A nanobody against a Methylorubrum recombinase, substitution by substitution

Target sequence: MLYESALRRRSAELMRQWSALGVSVTRVSHEHHWALKSRMRGGRSLQPWRPLIDIKAEIRAFAGGCDLVTVMGWSTSADPTLLLPMHQLLRYLSQIEVIYRDGFIVFNEPASKALHIDYDEADGTQCKVIALSASGA

Starting nanobody (VHH) sequence: QVQLQESGGGLVQAGGSLRLSCAASGSVTSNDIMGWYRQAPGKQREFVAISHLGNTLYAGSVKGRFTISRDNAKNTVYLQMNSLEPEDTAVYYCNVRILVQHYWGQGTQVTVSA

Computed backbone of the complex, before any changes:
């Protein structure tokens, strides 16, 4: 009960912060969120953790410029999962970084791979890329 | 299992309008993401519009000219395309995303002549 209430409160706060940006985003259903999480759990490493210098360049290289991408926060039990156009993610990246102080995950449009971005490493921002499983694991 | 039946493509003069339809059958629910993508010759497929839980997103190039609508009772999604330009010429694909899996129609050709 208290844990569930805290999760709902955190989720509502993130949605308020996204709304304040004025970016066109759509929250995916609970079922879509957990399907992505399940595919990540069953995934394999494409690129292990490494230092990340230019976050915009990395995101650009990860997904196509006309893609509709999905963003998930590190607190996958609490953070909402959002669909938005790739160019909007890049345009508002500095504001999104304030929302996700610890980092976030970007899924490409086919949901075939995920880019993890971690801000709270002592050695600066780091990233990794995993391939998602083809079916829910 | 999902089957998608697209209709409404064709040839139209610049400035004209078309309405695409896509009826989905099988396991599609109102919680699933439905939408339209397009692919012009020599270009990558790009999203055009999606509808999910009463919300819509549009590609910047079509915002204000195209309108997506959805009839959940019929599991049907529509794309009203107004003020068409030759650059809108493409194969338009209906798409349903159930959980994270994409299901695609066979595509319908839209050709906009000058």
């Amino acid at each position: 009960m208290l844990y569930e209430s805290a999760l709902r409160r955190r989720s509502a706060e993130l949605m308020r912060q996204w709304s304040a940006l004025g970016v066109s985003v759509t929250r995916v259903s609970h079922e879509h969120h957990w399907a992505l999480k399940s595919r990540m759990r069953g995934g394999r490493s494409l690129q292990p953790w490494r230092p990340l210098i230019d976050i915009k360049a990395e995101i650009r290289a990860f997904a196509g410029g006309c893609d509709l991408v999905t963003v998930m926060g590190w607190s996958t039990s609490a953070d909402p999962t959002l669909l938005l156009p790739m160019h909007q993610l890049l345009r508002y990246l500095s504001q999104i970084e304030v929302i996700y102080r610890d980092g976030f995950i970007v899924f490409n449009e086919p949901a075939s791979k995920a880019l993890h971005i971690d801000y709270d490493e002592a050695d600066g921002t780091q990233c990794k890329v995993i391939a998602l499983s083809a079916s829910g694991a | 299992q999902v089957q998608l039946q697209e209709s409404g493509g064709g040839l139209v003069q610049a400035g004209g309008s078309l309405r695409l339809s896509c009826a989905a059958s099988g396991s599609v629910t109102s919680n699933d993401i439905m939408g339209w993508y397009r692919q012009a010759p020599g270009k990558q497929r790009e999203f055009v519009a999606i509808s999910h839980l009463g919300n819509t997103l549009y590609a910047g190039s079509v915002k204000g000219r195209f309108t997506i609508s959805r009839d959940n009772a019929k599991n049907t999604v529509y794309l009203q395309m107004n003020s068409l330009e030759p650059e809108d010429t493409a194969v338009y694909y209906c798409n349903v995303r159930i959980l994270v899996q994409h299901y695609w129609g066979q595509g319908t050709q839209v050709t906009v002549s000058a």

The target was a resolvase/invertase-type recombinase catalytic domain-containing protein from Methylorubrum. All structures and outcomes here were predicted by computer, and none was tested at the bench. Numbering runs sequentially along each chain and follows no antibody scheme.

The site on the target combined a helix (E31, H32, A35, L36, R39), a largely hydrophobic strand surface (L68, T70, L83, P85), a loop from S24 to S29 and another loop around E109. In the starting design, the binder's CDR3 lay against the helix, and its CDR2 covered the S24 to S29 loop and part of the strands. The binder's framework also took part, with F47 on target D67, L68 and P85, and Y37 hydrogen bonded to target E109. Each variant was made from, and compared with, the best design so far, called the template.

The first substitution was I98->F in the binder's CDR3, where the isoleucine had no consistent contact with the target. Computed against the template, the outcome was strongly negative for binding, and the substitution was dropped. The variant could not be placed reliably on the target, a result that the contacts did not explain.

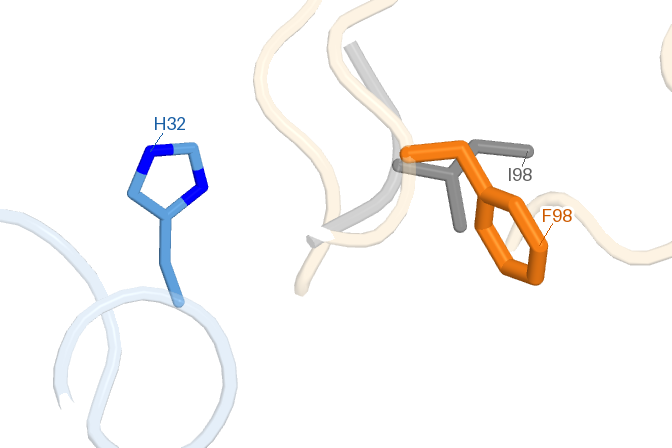
Binder I98->F near target H32, with the old side chain in gray, the new one in orange and the target residue in blue. In every panel, a dashed line is a polar contact in that particular model; the text counts only contacts that most of the models share.

In CDR2, H52->W replaced a histidine that hydrogen bonded to the backbone of target S29. This variant showed a large loss of predicted affinity, so the histidine stayed. No trustworthy bound arrangement emerged. Tryptophan is much larger, and it may have been unable to offer the same bond so close to the loop.

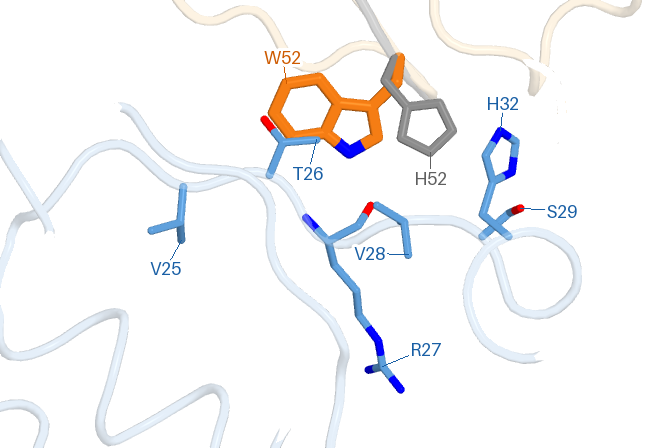
Binder H52->W, with the variant overlaid on the template's pose, beside target V25 to S29 and H32.

R97->T changed a CDR3 arginine that only grazed target H32, L68, T70, L83 and E109. The short version was that much worse binding was expected, and the template stood. The modelled complex was too uncertain to assign contacts. Although the arginine touched lightly, it may have filled space that a short threonine could not.

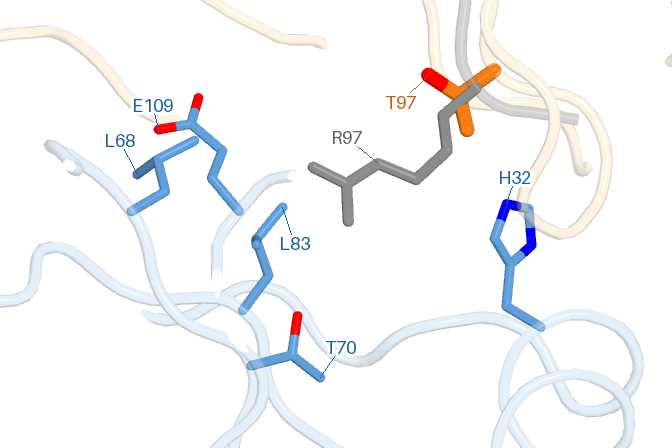
Binder R97->T among target H32, L68, T70, L83 and E109.

L99->S altered a CDR3 leucine that rested on target E31 and A35 while its backbone hydrogen bonded to target H32. The predicted interface was far worse than the template's, and leucine was retained. The variant had no dependable placement. A small polar serine probably gave up useful nonpolar contact with the helix.

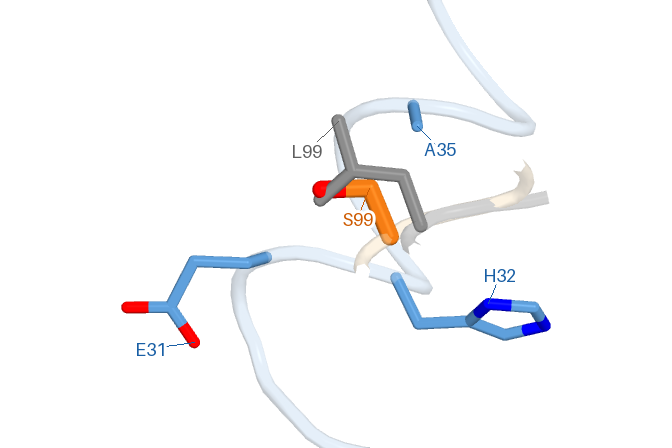
Binder L99->S facing target E31, H32 and A35.

H52->R returned to the binder histidine bonded to the backbone of target S29. With this substitution, the modelled interaction was severely undermined, and the template was unchanged. Where the variant would sit remained unclear. Arginine can donate hydrogen bonds, but its long, flexible chain may have carried the donor groups beyond the spot that histidine reached.

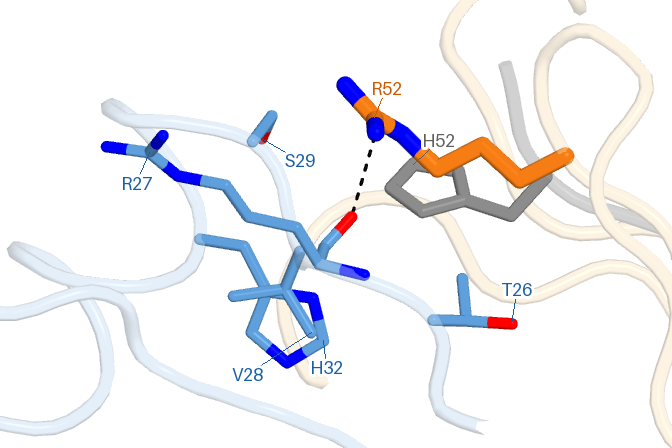
Binder H52->R beside target T26 to S29 and H32.

L99->G removed the binder side chain that lay against target E31 and A35. With glycine swapped in, the nanobody ended up a far weaker binder in the prediction, and the variant was set aside. It yielded no convincing complex. Glycine could in principle keep a backbone hydrogen bond, so lost packing or a floppier CDR3 seemed the likelier cause.

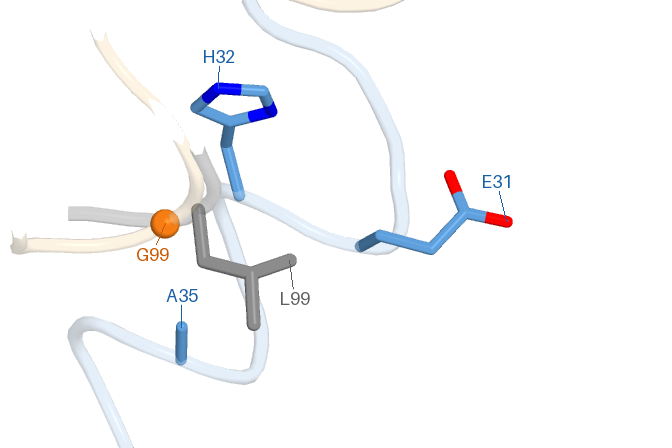
Binder L99->G, with the variant superimposed on the template's pose, near target E31, H32 and A35.

I50->M exchanged a CDR2 isoleucine that leaned on target L68. Relative to the template, the computed effect on binding was strongly negative, so isoleucine remained. No new contacts could be read with confidence. Both residues are hydrophobic, which suggested a problem of shape, since methionine is longer, unbranched and more flexible.

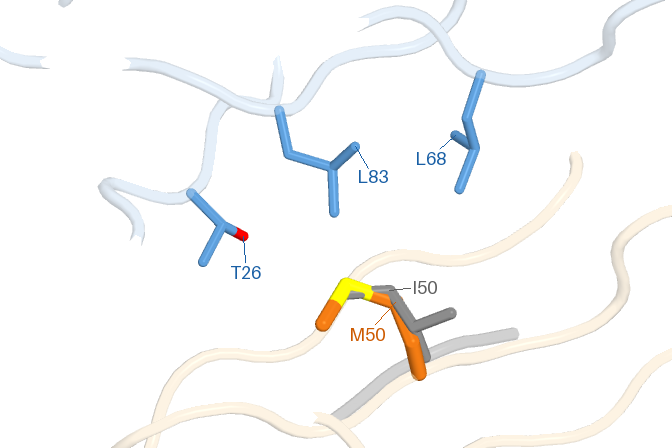
Binder I50->M near target T26, L68 and L83.

R97->W revisited the binder arginine that brushed target H32, L68, T70, L83 and E109. The variant gained predicted affinity and became the template. W97 packed against target L68, L83 and E109, and binder I33 picked up a contact with target H32. The broad indole ring probably covered this partly hydrophobic patch better than a mobile, charged arginine, while threonine would have covered little of it.

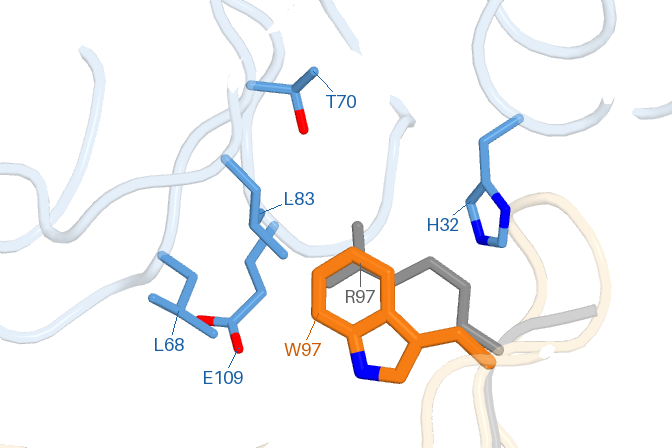
Binder R97->W among target H32, L68, T70, L83 and E109.

On the template carrying W97, N31->L replaced a CDR1 asparagine that skimmed target S29, E31 and H32. In short, little change in binding was expected, and the substitution was not adopted. The leucine only grazed target S29 and E31, while packing on target H32 passed from binder I33 to W97. At this polar rim, a hydrophobic side chain presumably had little to bury itself against.

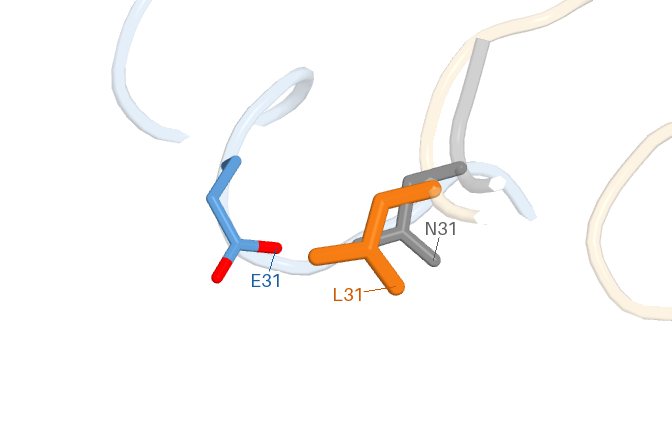
Binder N31->L near target E31.

H102->R changed a CDR3 histidine that hydrogen bonded to the backbone of target E109. The modelled interface was worse than the template's, so histidine was kept. The arginine lost that bond and hardly reached E109. Binder W97 also stopped packing on target L68 and E109, and binder V100 on target A111, although binder I50 gained packing on target L68. A positive charge near a glutamate can look attractive, but the original bond went to the backbone and probably depended more on geometry than on charge.

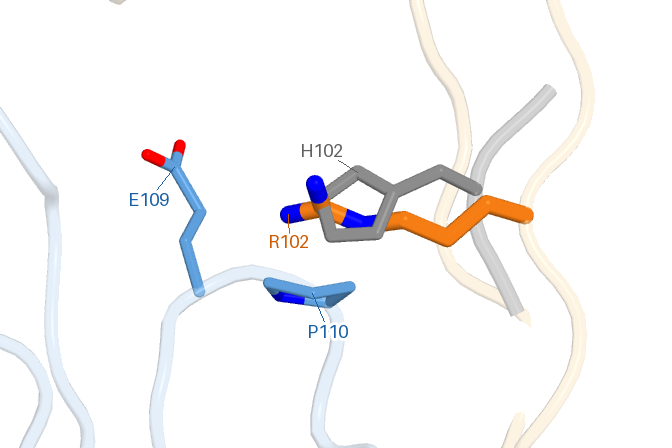
Binder H102->R beside target E109 and P110.

L57->N replaced a CDR2 leucine nestled against target S24, V25, T26 and L83. The substitution badly weakened the predicted interaction and was discarded. No reliable binding position was found. Asparagine is close to leucine in size but polar, so it was probably a poor partner for the nonpolar surface where loop met strand.

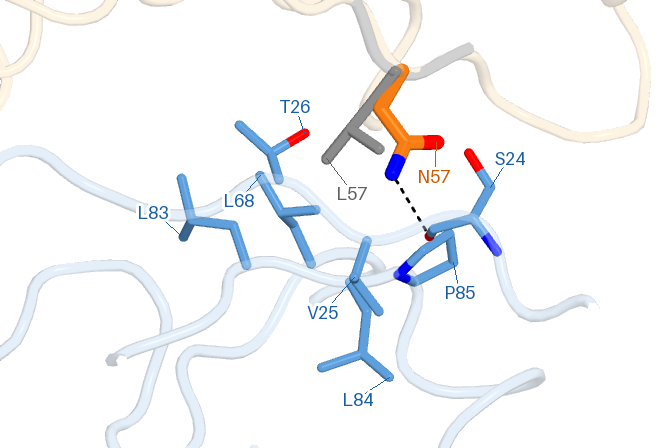
Binder L57->N among target S24 to T26, L68 and L83 to P85.

I50->V shortened the binder isoleucine, which in this template made only glancing contact with target L68 and L83. With valine in place, the nanobody was predicted to bind about as well as the template, which therefore kept I50. The valine sat against target L68. Unlike methionine, it preserved a compact shape branched near the backbone, which may explain why it was tolerated.

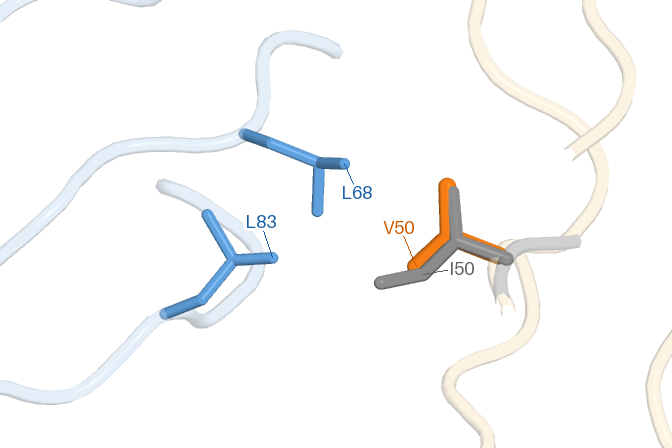
Binder I50->V next to target L68 and L83.

H52->Y replaced the binder histidine, which now lay against target V28 and S29 as well as bonding to the S29 backbone. The computed outcome was strongly negative for binding, and the template held. The variant's placement was too doubtful to interpret. Taken with tryptophan and arginine, tyrosine suggested that larger side chains could not reproduce histidine's fit, even when able to hydrogen bond.

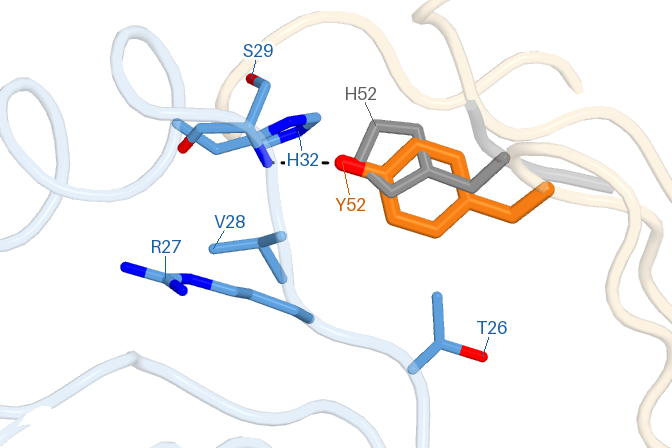
Binder H52->Y beside target T26 to S29 and H32.

L99->F put an aromatic ring where the binder leucine touched target E31 and A35. Predicted affinity fell sharply, and the variant was not carried forward. It gave no credible bound structure. Hydrophobicity alone was apparently insufficient here, and the ring may have been too bulky to lie against the helix.

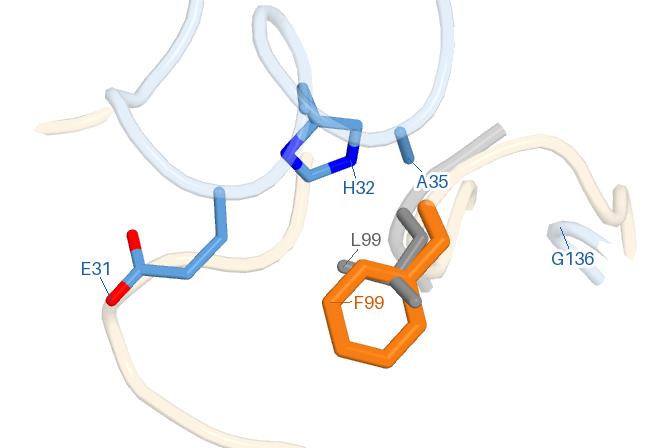
Binder L99->F near target E31, H32, A35 and G136.

L99->P placed proline at the same binder position, opposite target E31 and A35. Put briefly, better binding was expected, and this variant became the template. P99 packed against target H32 as well as E31 and A35, and binder I50 settled onto target L68. Proline's compact ring plausibly supplied the nonpolar contact that serine and glycine lacked, without the bulk of phenylalanine. It may also have stiffened CDR3 in a suitable shape.

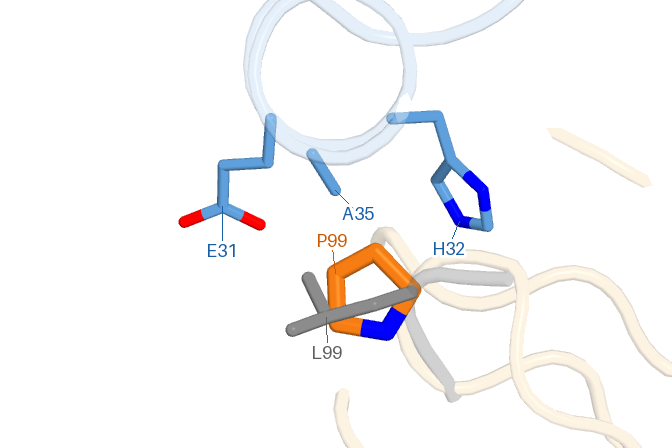
Binder L99->P facing target E31, H32 and A35.

The best design overall carried R97->W and L99->P. Its predicted binding was far better than that of the starting nanobody, although confidence in the modelled interface was only moderate.

Final nanobody sequence: QVQLQESGGGLVQAGGSLRLSCAASGSVTSNDIMGWYRQAPGKQREFVAISHLGNTLYAGSVKGRFTISRDNAKNTVYLQMNSLEPEDTAVYYCNVWIPVQHYWGQGTQVTVSA

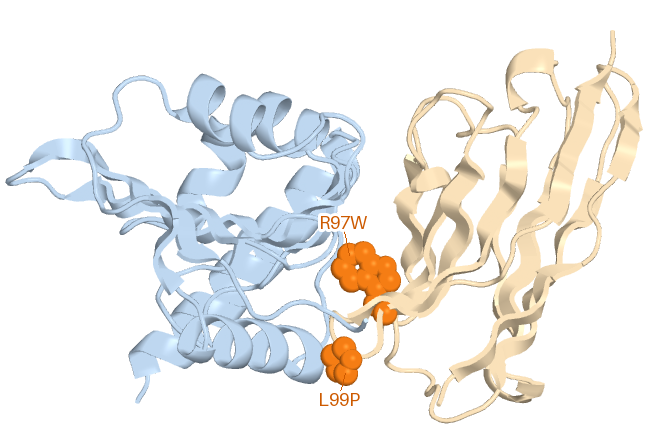
The whole final complex, with the target in pale blue, the binder in pale orange and the substituted side chains W97 and P99 as orange spheres.

For this target, the predictions favored a broad aromatic side chain at binder position 97, which in the final model met target H32, L83 and E109. At binder position 99 they favored a compact nonpolar residue against the helix, with proline ahead of leucine. They also favored keeping binder H52 and H102 for their bonds to the target backbone at S29 and E109, a hydrophobic L57 between loop and strand, and isoleucine or valine at 50 over target L68. Binder Y37, F47, L53, N55 and V100 completed the interface but were never varied, so their preferences remained unknown.

The binder changes to avoid, by the same predictions, were larger residues at 52, arginine at 102, asparagine at 57, methionine at 50, threonine at 97, phenylalanine at 98, and serine, glycine or phenylalanine at 99. Added hydrophobicity brought nothing at rim position 31, and appeared to help only where the side chain's shape suited the target surface beneath it.